# A nanobody on the loops of lysophospholipase-like protein 1

The surface this nanobody covered on lysophospholipase-like protein 1 was a patchwork: a glycine-rich loop, a helix bearing tryptophan and histidine, a short strand, and neighboring loops with polar and charged side chains. All structures and binding effects described here are model predictions, and experiments might show something different.

Target sequence: MAAVPSAVHLPRCVVSPTGRHSASLIFLHGSGHSGQGQREWIKHVLNQDLTFQHIKIIYPTAPSRPYTPLKGGLSNVWFDRFKISMDCPEHLESIDSMCQVLSGLIDEEVKTGIQKSRILIGGFSMGGCMAMHLAYRSHPDVAGVFVLSGFLNKASVVYQDLQQGGRMLPELFQCHGSADNLVLHAWGKETNSKLKSLGVSTTFHSLPNLNHELNKTELEKLKSWILTRLPGETDGQSE

Starting nanobody: EVQLVESGGGVVQPGGSLRLSCVASRIPFSTFEFAWYRQTPGNQRDWLATINFKGETSYADSVKGRFTVSRDNAKNTVYLQMNSLRPEDTALYYCRDTLLGYWGQGTLVTVSS

Residues are numbered sequentially along each chain, not by an antibody scheme. Of the nanobody's three binding loops, CDR1 initially lay against the helix around target Trp41, CDR2 reached the strand around target Leu74, and CDR3 approached target Gly30, Phe124 and Glu213. Each mutant was made from the best design so far, called the working design, and compared with it.

## CDR2 and CDR3 along the strand and loops

In silico, changing binder Asn52 to Ala sharply lowered affinity relative to the working design. Asparagine had only grazed target Asn76, and alanine made no lasting contact. So faint a contact hardly explained the drop, though asparagine may also have supported the shape of CDR2.

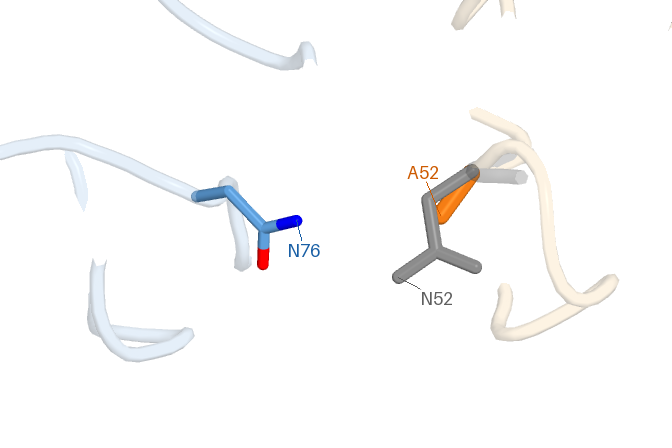
Binder Asn52 to Ala, with the old side chain in gray, the new one in orange and target Asn76 in blue. Each close-up shows one of several predicted models, with close polar atoms joined by dashes; the discussion ignores those that don't recur across predictions.

The mutant with binder Leu99 to Phe was predicted to bind far less tightly. Leucine had nestled among target Gly30, His33, Trp41 and Phe124, whereas the mutant could not be placed reliably. A rigid aromatic ring may have been too bulky for that space.

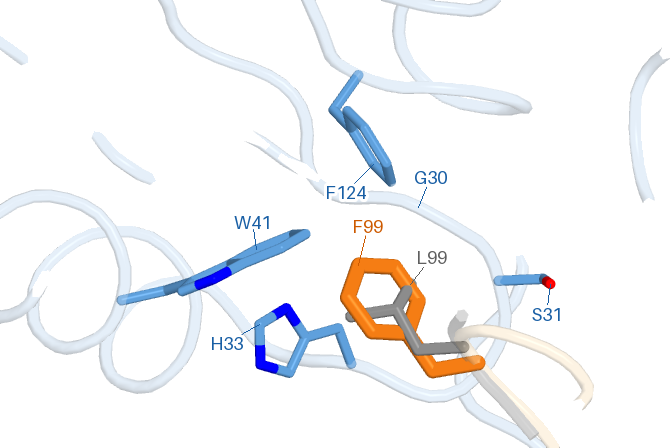
Binder Leu99 to Phe, with target Gly30, His33, Trp41 and Phe124.

With Gly101 to Glu, the nanobody's modelled grip was much worse. Glycine had brushed target Leu182. Glutamate lay against target Asn181 and Leu182 and hydrogen-bonded to their backbone, but it also sat near the negative charge of target Asp180, and binder Leu100 lost contact with target Phe124. Repulsion and lost packing probably outweighed the new bonds.

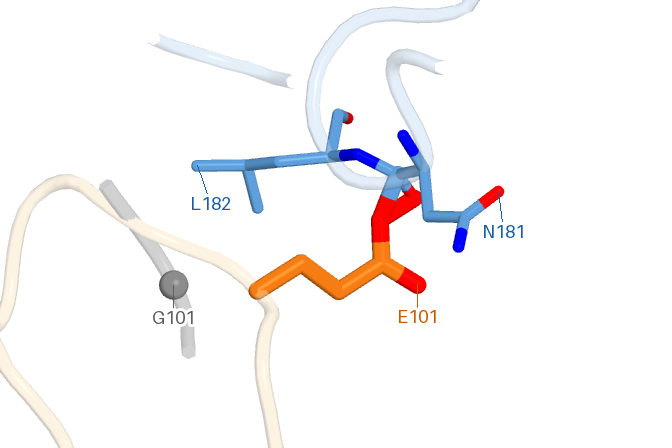
Binder Gly101 to Glu, with target Asn181 and Leu182.

Computed affinity fell steeply on changing binder Lys54 to Trp. Lysine had no consistent partner on the target, and the mutant's pose was uncertain, so contacts offered no explanation.

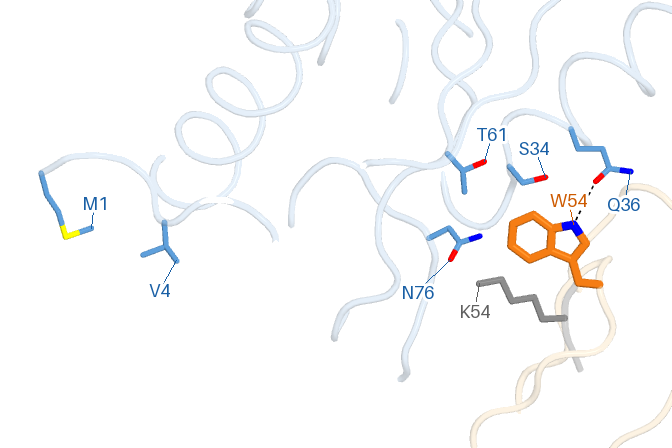
Binder Lys54 to Trp, with target Ser34, Gln36, Thr61 and Asn76.

The mutant with binder Lys54 to Asn was predicted to bind more tightly, and it became the working design. Neither side chain held a steady contact with the target. A small, neutral polar residue may have suited the loop better than lysine or tryptophan.

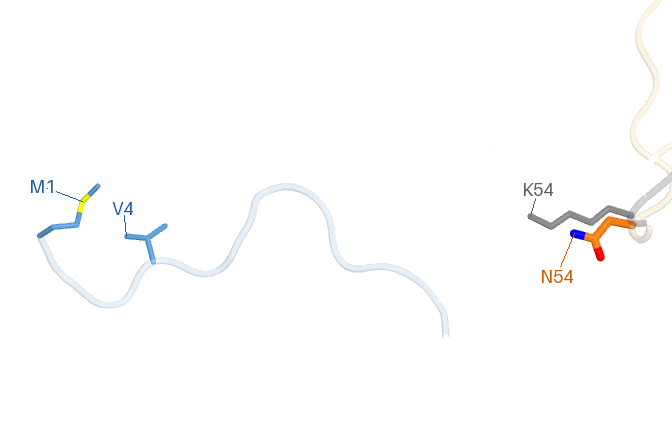
Binder Lys54 to Asn, with target Met1 and Val4.

With Phe53 to Arg, the nanobody was expected to grip far worse. The ring had rested against target His33, Ser34 and Asn76, while arginine hydrogen-bonded to target Ser34 and leaned on Gln36. A flexible, charged chain seemed a poor substitute for a flat ring, even among polar neighbors.

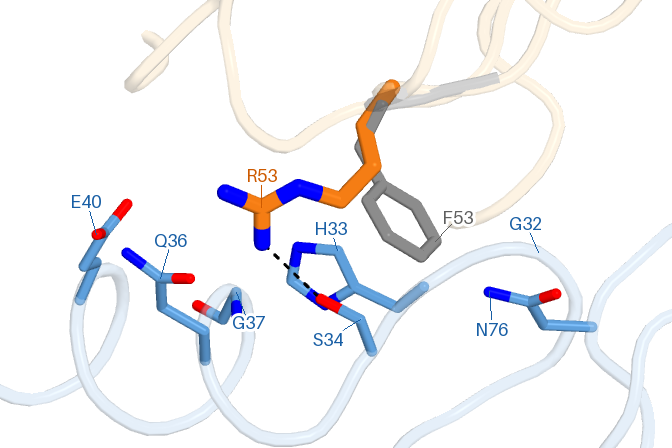
Binder Phe53 to Arg, with target His33, Ser34, Gln36 and Asn76.

Predicted affinity declined with binder Leu99 to Asp. Aspartate touched target Gly30 and Ser31 and hydrogen-bonded to the latter's backbone, but gave up leucine's contacts with target His33, Trp41 and Phe124. The bond apparently could not repay the cost of putting a charge near these rings.

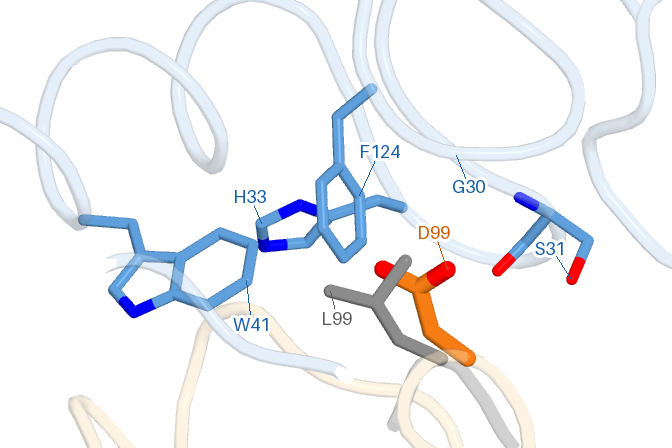
Binder Leu99 to Asp, with target Gly30, Ser31, His33, Trp41 and Phe124.

A mutant combining binder Thr98 to Ile and Leu100 to Asn formed a tighter predicted complex, and both edits were kept. Like threonine, isoleucine only skimmed target Ser31 and Gly32, though it also reached Leu70 and Ser75. Asparagine stayed against target Trp41 and traded contacts with Phe124 and Glu213 for a hydrogen bond to the target's His212 backbone. Elsewhere, binder Glu33 settled against target Ser75, and binder Ser58 against target Leu74. Neither edit was tried alone, so the credit belonged to the pair.

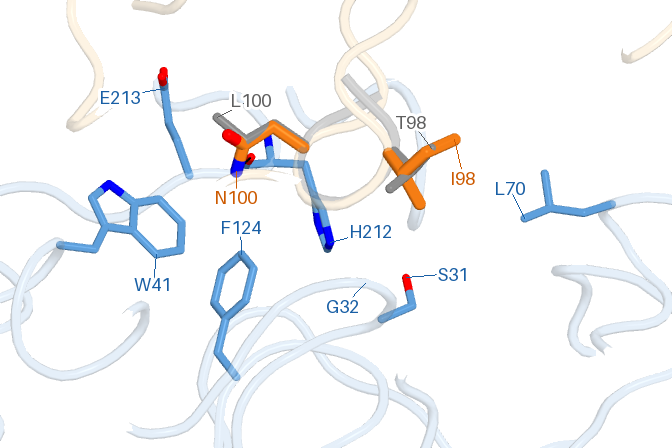
Binder Thr98 to Ile and Leu100 to Asn, with target Ser31, Trp41, Leu70 and His212.

## From the strand to the helix

With Ser58 to Asp, the nanobody's computed grip weakened greatly. The hydrogen bond to the backbone of target Leu74 survived, but close packing on that residue did not. Binder Glu33 and Trp47 also lost their packing against target Ser75 and Leu70, respectively. Although binder Glu1 no longer sat near the like charge of target Glu213, the larger, charged side chain seemed to have loosened the fit along the strand.

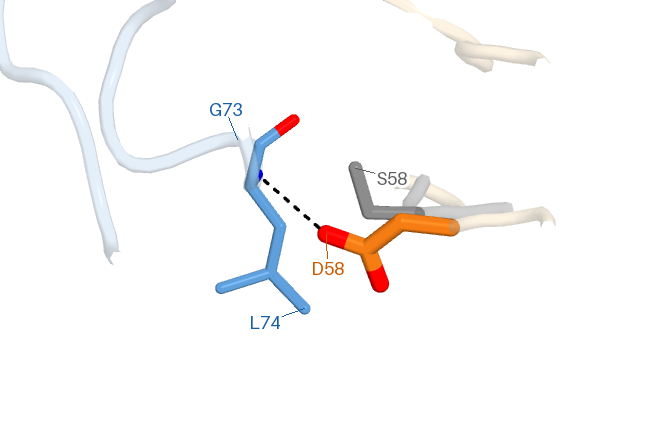
Binder Ser58 to Asp, with target Gly73 and Leu74.

In silico, pairing binder Phe32 to Pro with Glu56 to Arg caused a large loss of affinity. Phenylalanine had lain against target His33 and Trp41, and glutamate had lightly touched target Ser64. No dependable pose emerged for the mutant. Losing the aromatic ring, constraining the backbone with proline or reversing the charge could each have contributed.

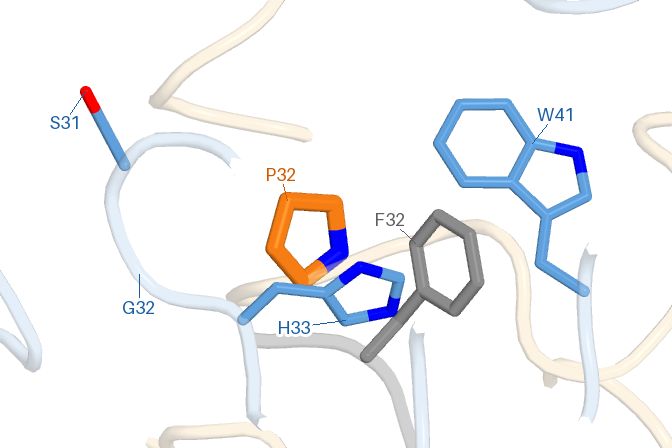
Binder Phe32 to Pro, with target Ser31, Gly32, His33 and Trp41.

The mutant with binder Pro28 to Leu was modelled as binding more tightly and became the working design. Proline had contacted target Trp41 and His44, whereas leucine lay on Glu40 and Trp41. Binder Ile27, Ile98 and Tyr102 gained packing against target His44, Ser31 and Glu213, respectively. Meanwhile, binder Thr31 left target Glu40, and binder Phe32 and Asn100 left target Trp41. A longer side chain on a freer backbone may have let the interface reseat itself.

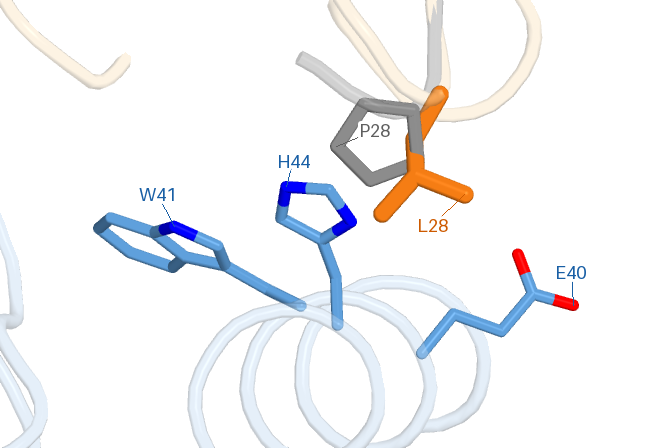
Binder Pro28 to Leu, with target Glu40, Trp41 and His44.

With Ile27 to Phe, the nanobody's predicted grip was about the same, so isoleucine stayed. The ring kept the contact with target His44 and added Trp41, while binder Ile98 lost its packing on target Ser31. Gain and loss may have cancelled out.

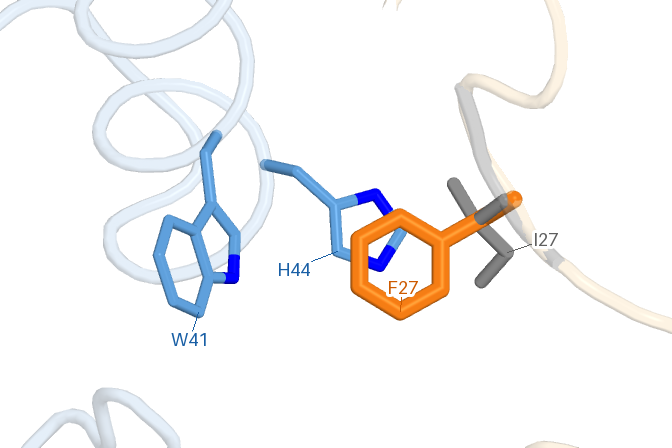
Binder Ile27 to Phe, with target Trp41 and His44.

## Around the target's His33 loop

Computed affinity dropped sharply with binder Leu99 to Lys. Leucine's fit among target Gly30, His33, Trp41 and Phe124 gave way to an uncertain pose. Together with the aspartate result, this suggested that the pocket disfavored charge of either sign.

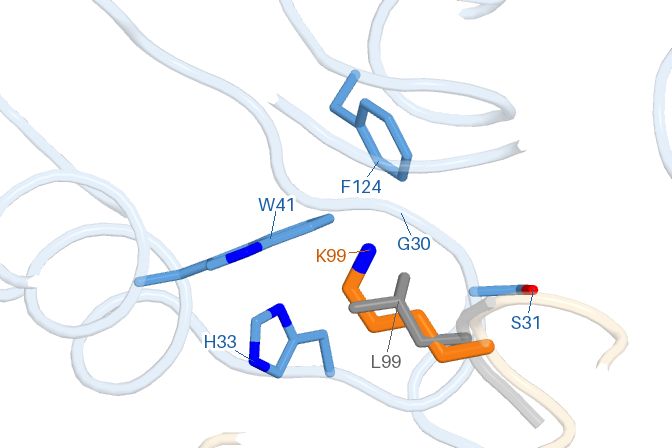
Binder Leu99 to Lys, with target Gly30, His33, Trp41 and Phe124.

The mutant with binder Phe53 to Leu was predicted to bind less tightly. Leucine lost target His33 and only brushed Ser34 and Asn76. Hydrogen bonds from binder Asn52 to target Asn76 and from binder Glu56 to target Ser64 vanished, as did binder Ser58's packing on target Leu74. Binder Glu33 gained a bond to the target's Asn76 backbone and binder Trp47 reached target Lys71, apparently without making up the difference. The ring's shape seemed to matter beyond its hydrophobicity.

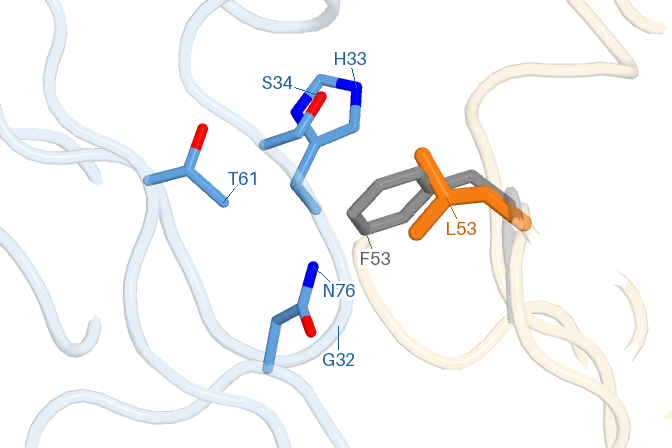
Binder Phe53 to Leu, with target His33, Ser34 and Asn76.

With Leu99 to Val, the nanobody was expected to grip about as well as the working design, which kept leucine. Valine touched target Gly32 and His33 but no longer reached Gly30, Trp41 or Phe124. Binder Arg26 gained a salt bridge to target Glu213, while binder Phe53 and Ile98 lost packing on target His33 and Ser31, respectively. A smaller aliphatic residue appeared tolerable, perhaps helped by the salt bridge.

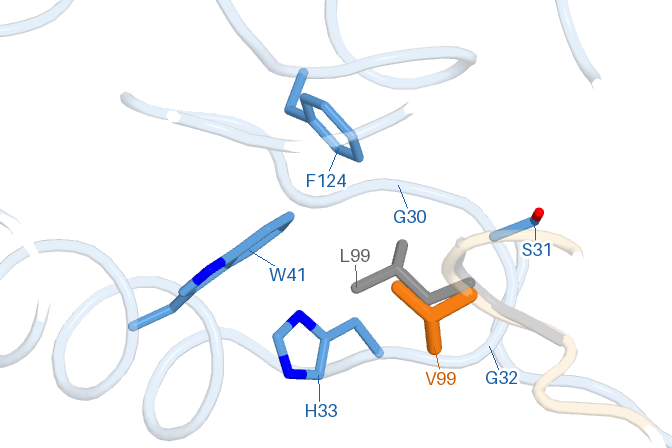
Binder Leu99 to Val, with target Gly32, His33, Trp41 and Phe124.

In silico, combining binder Phe53 to Arg with Asn100 to His greatly reduced affinity. Arginine again swapped the ring's packing for a hydrogen bond to target Ser34. Histidine lay against target Trp41 and Glu213 but lost the bond to His212. Binder Arg26 gained a salt bridge to target Glu213, while binder Glu56 lost its bond to target Ser64 and binder Ile98 its packing on target Ser31. Arginine alone had already fared badly, so histidine's share remained unclear.

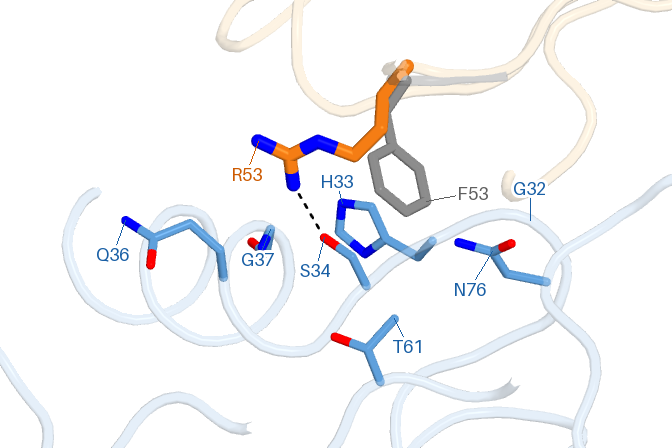
Binder Phe53 to Arg, with target His33, Ser34, Gln36 and Asn76.

## The whole interface

The best design carried Pro28 to Leu, Lys54 to Asn, Thr98 to Ile and Leu100 to Asn. It was predicted to bind far better than the starting nanobody, with a confidently modelled interface.

Final nanobody: EVQLVESGGGVVQPGGSLRLSCVASRILFSTFEFAWYRQTPGNQRDWLATINFNGETSYADSVKGRFTVSRDNAKNTVYLQMNSLRPEDTALYYCRDILNGYWGQGTLVTVSS

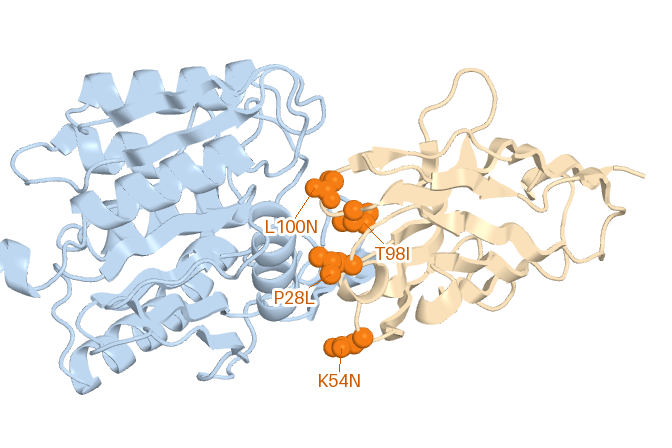
The final complex, with the target in pale blue, the binder in pale orange and the side chains that differ from the start as orange spheres.

The predictions favored well-fitted nonpolar side chains around the target's His33 loop and adjoining helix. Binder position 99 suited leucine or valine, position 53 preferred phenylalanine, and position 28 did better with leucine than proline. Position 27 accepted isoleucine or phenylalanine.

Around that core, they favored compact, neutral polar residues: binder Asn52 beside target Asn76, binder Ser58 on the backbone of target Leu74, and binder Asn54 despite its lack of a steady contact. Binder Asn100, bonded to the backbone of target His212, was favored together with binder Ile98.

On the binder, the predictions argued against charge or an aromatic ring at 99, arginine or leucine at 53, alanine at 52, tryptophan at 54, and acidic residues at 58 or 101. Where a charged residue gained a hydrogen bond at the cost of existing packing, they consistently favored keeping the packing.